# Mutating an antibody Fv against HypA

A phenylalanine on a helix of the target sits among side chains from both chains of the starting antibody Fv. Around it lie a hydrophobic patch and several acidic residues. The target is hydrogenase maturation factor HypA from unclassified Candidatus Margulisiibacteriota.

Target sequence: MLINESTVMHEMSIAQNIMDLCLEEGKKAKAEKIIKINIRIGRLTGIVSDSLTFCFDIMKEGTIADNAEMMIITNPVRLRCKKCETEYVVDDLPWMCANCDSLRYSIISGNEFYIESIELE

Starting design: VH: QVQLVESGPALVKPTQTLTLTCSFSGFSLTEKFIFVSWIRQPPGKALEWLALIASKDSKRYSSSLKTRLTISKDTSKSQVVLTMTNMDPVDTATYYCARTKYDLDDGTGAIDLWGRGTLVTVSS VL: QPVLTQPPSASGTPGQRVTISCSGSSSNIGVFSVSWYQQVPGTAPKLLIYGNSNRPSGVPDRFSGSKSATSASLAISGLQSEDEADYYCAASDRDVVFSAVFGGGTKLTVL

Co-folded model of the target and the binder:
């Protein structure tokens, strides 16, 4: 389940989009409750997970998600070296190839944001 | 009459725990995105946000002070309680209880109602 | 220590227009709306502007606000002696959504 988002969106708008998607899926499945929502967020999105969870916890009140737990996993920045094609994960700058020290890269992941799974009852 | 009134000690000794109570009327914390917040202002200095509490016991704390702060509510009494541990003379300030309202559609929010404030002095 | 930057003082004569600036960053004003508070010495702050430019009921239309990028401005037209007060800008921050970060305040003197 993919969440389409703008780089200018803040955590309140993102939480509303997640809520709408989760409630829609619960309705389709005729679920009585949403138990857990597993979210993947790339580090390059700049989304603050704690703020996102706070917004969701307020919005879920009085819905079938009222007792749902939002679980967020932050995906690392994964690069591919343009010189040697090695794929590597980076934390902090500078981003250098783990094999050949090249500073030239393409981004494999780190900008994604999606619902990985929803647990229903 | 919508209002908030702070109560608590005017004088606290260093290392003691401060307990402040906010009694509010004319609105309810059962509404989403209506919060009770605490803000302080040292004499002659700027406002500093401390904490908030929302409808379902959701809470937020100042990053720099979160290890010293606890906020709670008693909905049956329309009260919010703030505790702050290990008080120091630099914590001398007027402490305000306030209502914060946010509009979900556009993310606008503000502190639209303030209590009168209560001065807390931390002596040496 | 204030997160948002305001000039420490401003002044004007009755009838003039005065502006007060507020400078922030992409983590606060760049993402969240700005509110302004008026504080008469010895009293609690009062909401003056919210949502960048909206006036709550009871605030005269001579007070106006605007925002551009990571900065905001409060304008007071037709300055009156009772406008002498401290003025604070505020916005939330991405690190603690629904918190408030404040400017250092601007003392407005009416000459």
């Amino acid at each position: 389940m993919l969440i389409n988002e703008s780089t200018v969106m803040h955590e309140m708008s993102i939480a509303q989009n997640i809520m709408d998607l989760c409630l829609e899926e619960g309705k389709k499945a005729k679920a009585e409750k949403i138990i857990k929502i597993n979210i993947r967020i790339g580090r390059l999105t700049g989304i603050v997970s704690d703020s996102l969870t706070f917004c969701f916890d307020i919005m879920k009140e009085g819905t079938i998600a009222d007792n749902a737990e939002m679980m967020i996993i932050t995906n690392p920045v994964r690069l591919r070296c343009k010189k040697c094609e090695t794929e590597y994960v980076v934390d902090d700058l500078p981003w250098m190839c783990a094999n050949c020290d090249s500073l030239r890269y393409s981004i494999i992941s780190g900008n994604e944001f999606y619902i990985e799974s929803i647990e229903l009852e | 009459q919508v209002q908030l009134v702070e109560s608590g000690p005017a004088l606290v000794k260093p290392t003691q725990t401060l307990t402040l109570t906010c009694s509010f009327s004319g609105f309810s914390l059962t509404e989403k995105f209506i919060f009770v917040s605490w803000i302080r202002q040292p004499p002659g200095k700027a406002l500093e946000w401390l904490a908030l509490i929302a409808s379902k016991d959701s809470k937020r704390y100042s990053s720099s002070l979160k290890t010293r702060l606890t906020i709670s509510k008693d909905t049956s009494k329309s009260q919010v309680v703030l505790t702050m541990t290990n008080m120091d003379p630099v914590d001398t300030a007027t402490y305000y209880c306030a209502r914060t309202k946010y509009d979900l559609d556009d993310g606008t929010g503000a502190i639209d109602l303030w209590g009168r404030g209560t001065l807390v002095t931390v002596s040496s | 220590q204030p997160v948002l930057t305001q000039p420490p003082s401003a002044s004007g004569t009755p009838g003039q227009r005065v502006t007060i600036s507020c400078s922030g960053s992409s983590s606060n004003i760049g993402v969240f709306s700005v509110s302004w508070y008026q504080q008469v010495p010895g009293t609690a702050p009062k909401l003056l502007i919210y949502g960048n430019s909206n006036r709550p009921s009871g605030v005269p239309d001579r007070f106006s606000g605007s925002k551009s990028a990571t900065s905001a401005s409060l304008a007071i037209s037709g300055l009156q002696s009772e406008d002498e007060a401290d003025y604070y800008c505020a916005a939330s921050d991405r690190d603690v959504v629904f918190s408030a970060v404040f400017g250092g305040g601007t003392k407005l003197t009416v000459l």

All structures and outcomes here are computed predictions, unverified by measurement. Numbering is sequential along each chain. Binder residues are labelled heavy-chain or light-chain, and all others belong to the target.

At the start, that phenylalanine, target Phe54, touches heavy-chain Leu52, Ser58 and Arg60 and light-chain Phe98.

## Heavy-chain D103N

Heavy-chain Asp103, in CDR-H3, only grazes target Met12. D103N is predicted to strengthen binding and is carried forward. The asparagine is just as peripheral, so the contacts do not explain the gain. Removing a negative charge may suit this acidic site.

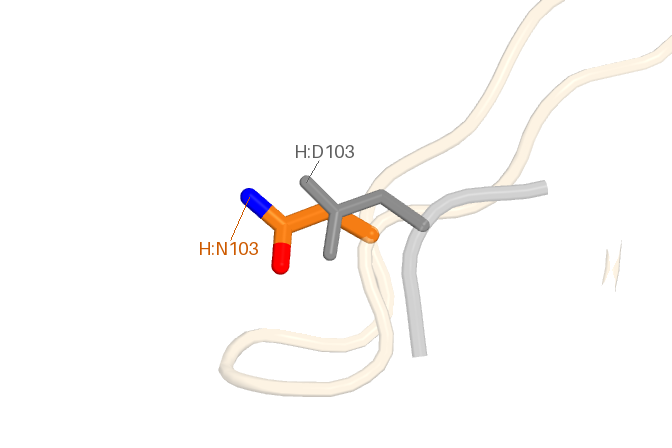
Heavy-chain D103N, old side chain gray and new one orange, with no target residue (blue in the close-ups) near enough to draw. In every panel, a dashed line is a polar contact in that particular model; only those that persist from model to model count as bonds in the text.

## Heavy-chain K32I

Heavy-chain Lys32, in CDR-H1, rests against target Ile58 and Glu61 and hydrogen-bonds to the backbone of Met59 and Glu61. Predicted binding after K32I is weaker, so lysine stays. Isoleucine keeps only the Ile58 contact and the pose shifts, suggesting that the lysine's hydrogen bonds help position the binder.

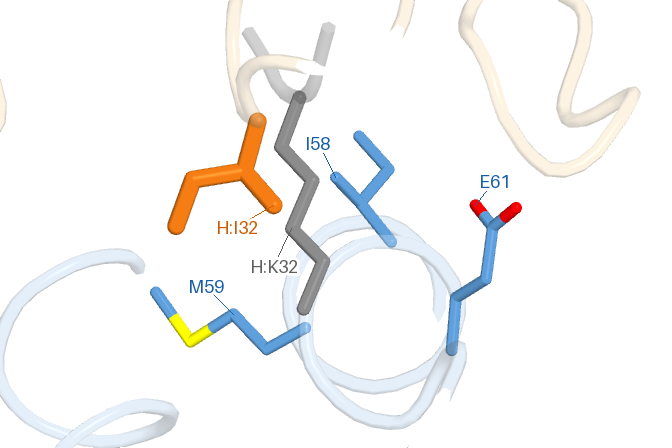
Heavy-chain K32I with target Ile58, Met59 and Glu61.

## Heavy-chain S58T

Heavy-chain Ser58, in CDR-H2, touches target Phe54. S58T produces weaker modelled binding and is dropped. Threonine keeps Phe54 and adds target Ile58, so contacts alone do not account for the loss. Branching next to the backbone may fit poorly here.

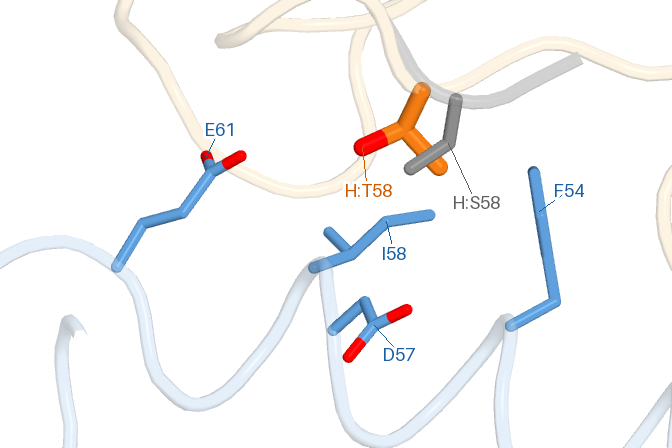
Heavy-chain S58T with target Phe54, Asp57, Ile58 and Glu61.

## Heavy-chain K32M and R60M

This mutant replaces heavy-chain Lys32, with its hydrogen bonds to the target backbone, and heavy-chain Arg60 in CDR-H2. The arginine forms a salt bridge with target Asp50, hydrogen-bonds to Ser51 and lies against Phe54. With K32M and R60M, the binder is expected to bind far less strongly, and neither is kept. No reliable pose emerges. Losing two polar anchors is a plausible cause, though their shares cannot be separated.

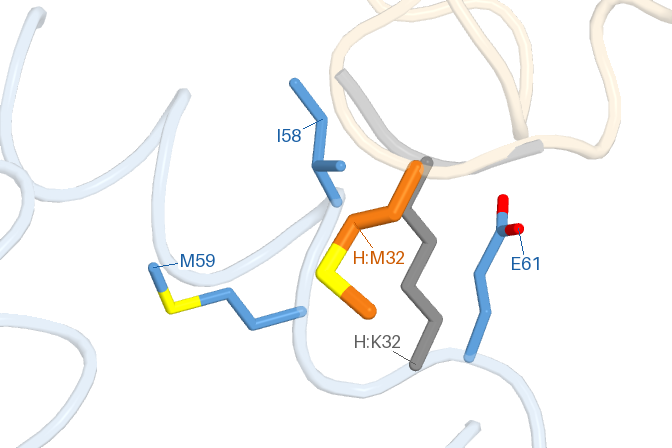
Heavy-chain K32M with target Ile58, Met59 and Glu61.

## Heavy-chain R60G

R60G removes the heavy-chain side chain that spans target Asp50, Ser51 and Phe54. Predicted binding is reduced, and arginine stays. Glycine only brushes Phe54, so the loss probably reflects the missing salt bridge, hydrogen bond and packing.

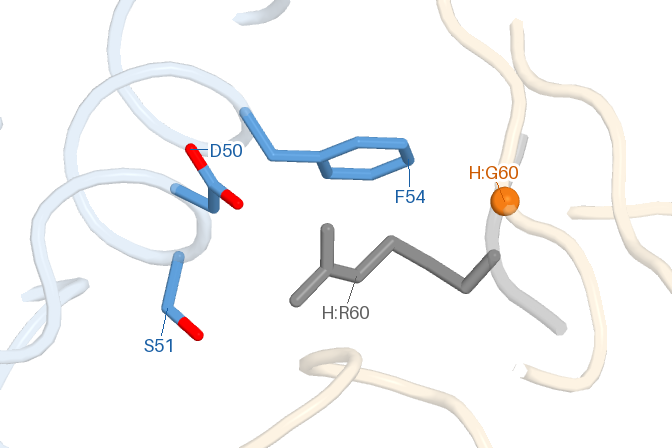
Heavy-chain R60G with target Asp50, Ser51 and Phe54.

## Heavy-chain A54T

Heavy-chain Ala54, in CDR-H2, scarcely reaches target Phe54 and Ile58. After A54T, computed affinity is about level with the best design so far, which keeps alanine. Threonine is equally marginal. Elsewhere, light-chain Arg94 and Phe98 gain packing while that arginine loses a hydrogen bond to the target Gly46 backbone, changes that may offset each other.

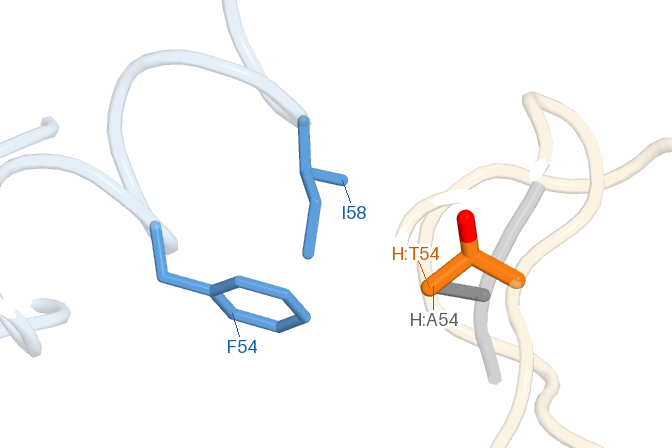
Heavy-chain A54T with target Phe54 and Ile58.

## Light-chain F98Y

Light-chain Phe98, in CDR-L3, nestles against target Met12, Phe54 and Cys55. F98Y is predicted to weaken binding and is dropped. Tyrosine keeps those contacts and reaches target Ile58, which heavy-chain Lys32 no longer touches. The hydroxyl may be costly to bury among nonpolar side chains.

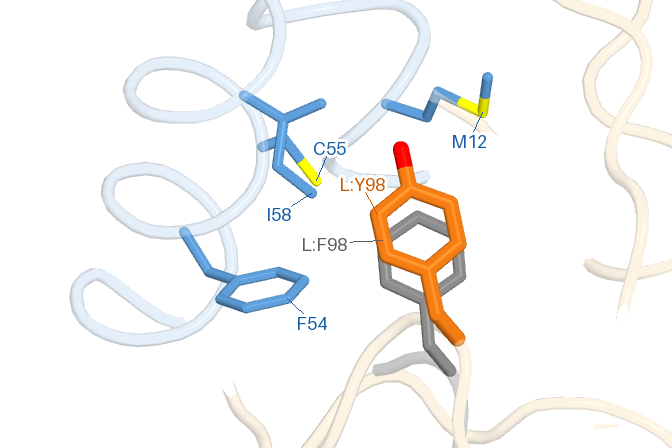
Light-chain F98Y with target Met12, Phe54, Cys55 and Ile58.

## Heavy-chain D106F

Heavy-chain Asp106, in CDR-H3, makes no lasting contact with the target. Modelled binding after D106F is weaker, so aspartate stays. Phenylalanine finds no stable partner either, leaving the loss unexplained by contacts. Removing a negative charge from this loop is evidently not always favorable.

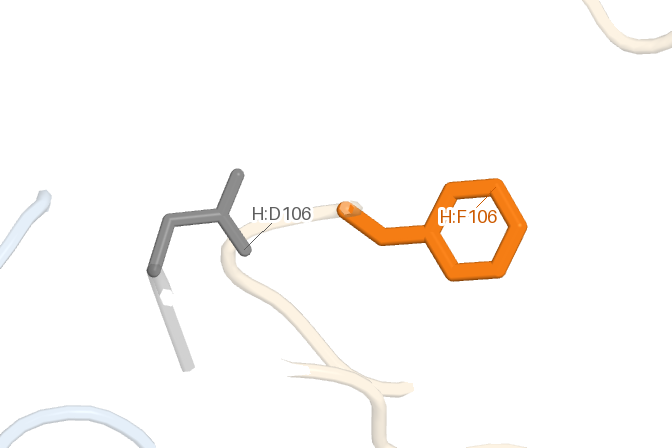
Heavy-chain D106F, with the old binder laid onto the new pose and no target residue near enough to draw.

## Heavy-chain L52N

Heavy-chain Leu52, in CDR-H2, leans on target Phe54. L52N yields weaker predicted binding and is set aside. Asparagine has no consistent target contact. Other heavy-chain residues gain packing, including Phe35 against target Phe54, but apparently too little to replace the hydrophobic leucine.

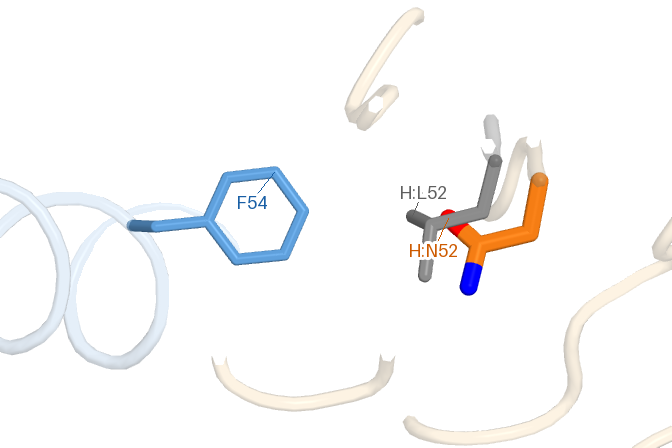
Heavy-chain L52N with target Phe54.

## Light-chain V31Y

In the best design so far, light-chain Val31 of CDR-L1 just skims target Met9. With V31Y, the binder is expected to bind about as strongly, and valine stays. Tyrosine packs against His10 and hydrogen-bonds to Glu11, to the Met9 backbone and, through its own backbone, to His10. These bonds may only repay the cost of displacing water.

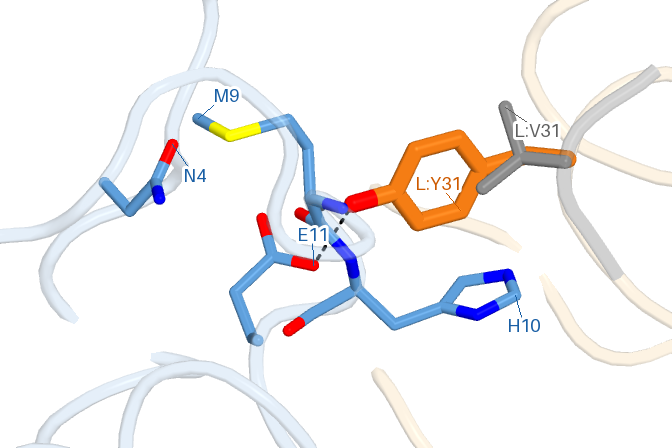
Light-chain V31Y with target Asn4, Met9, His10 and Glu11.

## Heavy-chain K56R

Heavy-chain Lys56, in CDR-H2, lies against target Glu61 and forms a salt bridge with Asp66. Predicted binding after K56R is improved, and the mutation joins D103N. Arginine forms salt bridges with both Glu61 and Asp66 and hydrogen-bonds to the Asp66 backbone. Engaging both acids with its broad guanidinium group seems to outweigh the nearby positive charge of target Lys60.

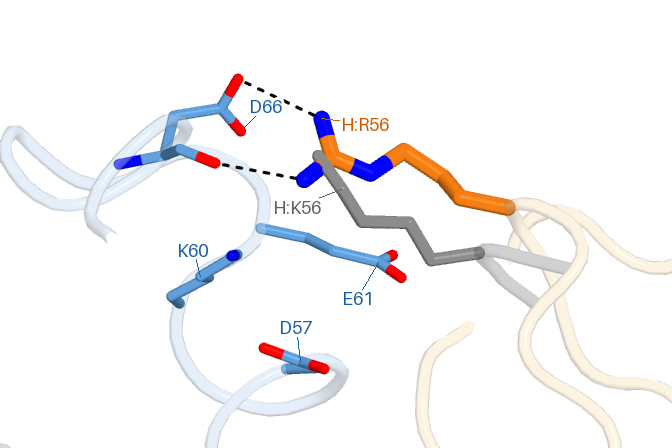
Heavy-chain K56R with target Asp57, Lys60, Glu61 and Asp66.

## Light-chain V97A

Light-chain Val97, in CDR-L3, touches target Ser51, Phe54 and Cys55, and its backbone hydrogen-bonds to Ser51. After V97A, computed affinity falls below the best design so far, so valine stays. Alanine retains only the packing against Ser51, and heavy-chain Arg56 loses its salt bridge to target Glu61. A methyl group is probably too small to fill this space.

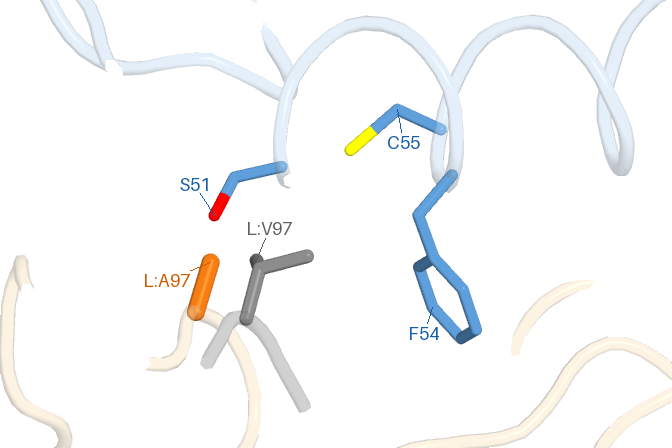
Light-chain V97A with target Ser51, Phe54 and Cys55.

## Heavy-chain R60L

Heavy-chain Arg60 still engages target Asp50, Ser51 and Phe54. R60L weakens modelled binding and is dropped. Leucine preserves the Phe54 contact but neither polar interaction, and CDR-L3 loses contacts too. Together with the glycine mutant, this suggests that the arginine's charged tip matters beyond its packing.

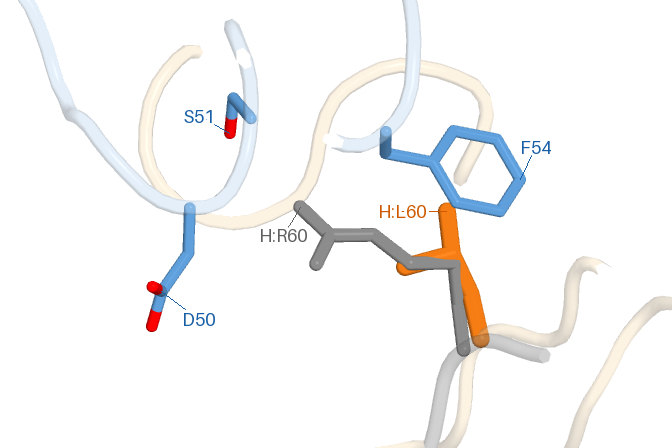
Heavy-chain R60L with target Asp50, Ser51 and Phe54.

## Light-chain F98S

The ring of light-chain Phe98 covers target Met12, Phe54 and Cys55. Predicted binding after F98S is far weaker, and phenylalanine stays. The mutant cannot be placed reliably on the target. Given the milder loss with tyrosine, this position seems to need nonpolar bulk, preferably without a hydroxyl.

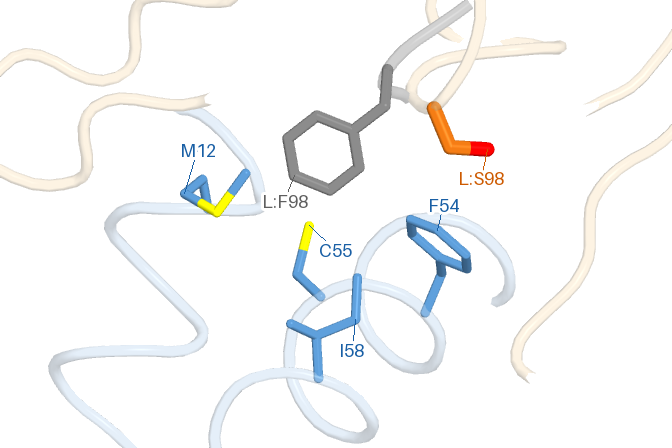
Light-chain F98S with target Met12, Phe54, Cys55 and Ile58.

## Light-chain R94Y

Light-chain Arg94, in CDR-L3, packs and pairs its charge with target Glu11. It also hydrogen-bonds to the Gly46 backbone and, through its own backbone, to Ser51. R94Y produces weaker computed binding and is not kept. Tyrosine merely grazes Val48, the pose shifts, and heavy-chain Lys32, Ser55 and Arg56 each lose an interaction with target Glu61. The arginine may therefore help orient the whole Fv.

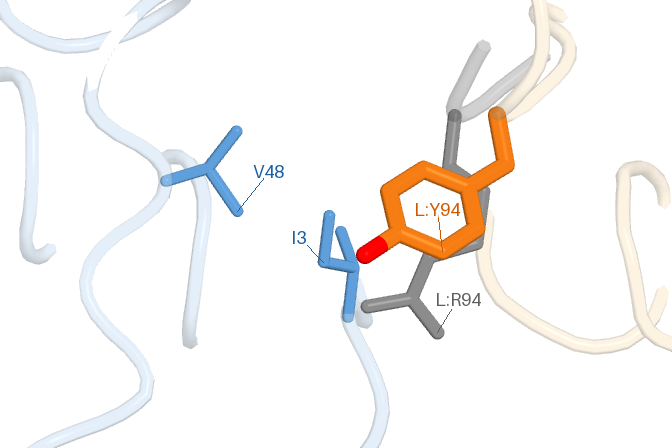
Light-chain R94Y with target Ile3 and Val48, the old binder laid onto the new pose.

## Heavy-chain R56F

Heavy-chain Arg56 pairs with target Glu61 and Asp66, close to Lys60. With R56F, the binder is expected to bind far less strongly, so arginine stays. Phenylalanine lies against Asp57, Lys60 and Glu61 without salt bridges, and light-chain Asp95 and Val97 lose their backbone hydrogen bonds to target Ser51. A nonpolar ring probably suits this charged surface much less than lysine or arginine does.

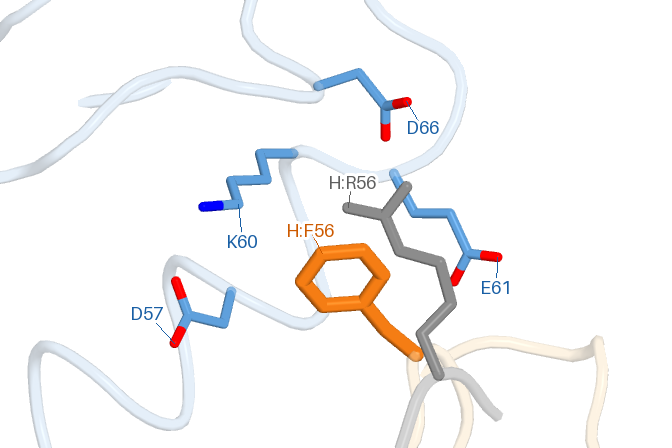
Heavy-chain R56F with target Asp57, Lys60, Glu61 and Asp66.

## Heavy-chain S58R and L104Q

Heavy-chain Ser58 touches target Phe54, while heavy-chain Leu104, in CDR-H3, touches target Met12. Predicted binding after S58R and L104Q is improved, and both are kept. Arginine packs against Phe54 and Asp57, hydrogen-bonds to the Asp57 backbone and forms a salt bridge with Glu61. Glutamine contacts Met12 and Met59 and hydrogen-bonds to Gln16. Heavy-chain Arg56 gives up its hydrogen bond to the target Asp66 backbone. Both new side chains add polar interactions while preserving packing, so either or both may drive the gain.

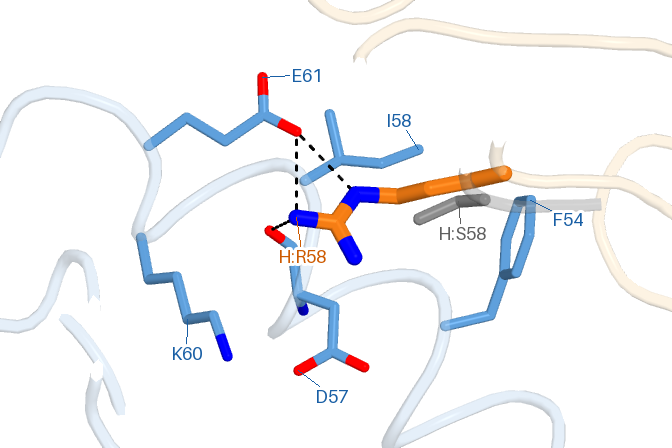
Heavy-chain S58R with target Phe54, Asp57, Ile58, Lys60 and Glu61.

## The resulting design

The best design overall carries heavy-chain K56R, S58R, D103N and L104Q, with the light chain unchanged. It is predicted to bind far better than the start, and its interface is modelled with confidence.

Final design: VH: QVQLVESGPALVKPTQTLTLTCSFSGFSLTEKFIFVSWIRQPPGKALEWLALIASRDRKRYSSSLKTRLTISKDTSKSQVVLTMTNMDPVDTATYYCARTKYNQDDGTGAIDLWGRGTLVTVSS VL: QPVLTQPPSASGTPGQRVTISCSGSSSNIGVFSVSWYQQVPGTAPKLLIYGNSNRPSGVPDRFSGSKSATSASLAISGLQSEDEADYYCAASDRDVVFSAVFGGGTKLTVL

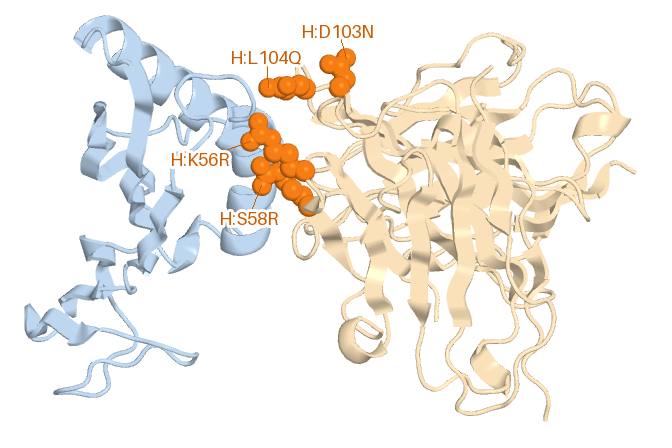
The whole final complex, target pale blue and binder pale orange, with side chains that differ from the start as orange spheres.

## What HypA wants from a binder

The predictions favor a nonpolar cover for target Met12, Phe54, Cys55, Ile58 and Met59. Light-chain Val97 and Phe98 and heavy-chain Phe33 and Phe35 supply much of it, and leucine is preferred to asparagine at heavy-chain position 52.

Around that patch, they favor long, positively charged side chains. Heavy-chain Arg56 serves target Glu61 and Asp66, heavy-chain Arg60 serves target Asp50, light-chain Arg94 serves target Glu11, and heavy-chain Lys32 reaches the target backbone. Heavy-chain Arg58 and Gln104 are favored as a pair, and heavy-chain Asn103 is favored for reasons the contacts do not reveal.

The predictions argue against replacing the charged anchors with neutral residues, shrinking light-chain Val97 or Phe98, or adding a hydroxyl to the latter's ring. They also disfavor heavy-chain Thr58 and Phe106. Extra contacts alone, as with light-chain Tyr31, do not ensure stronger predicted binding.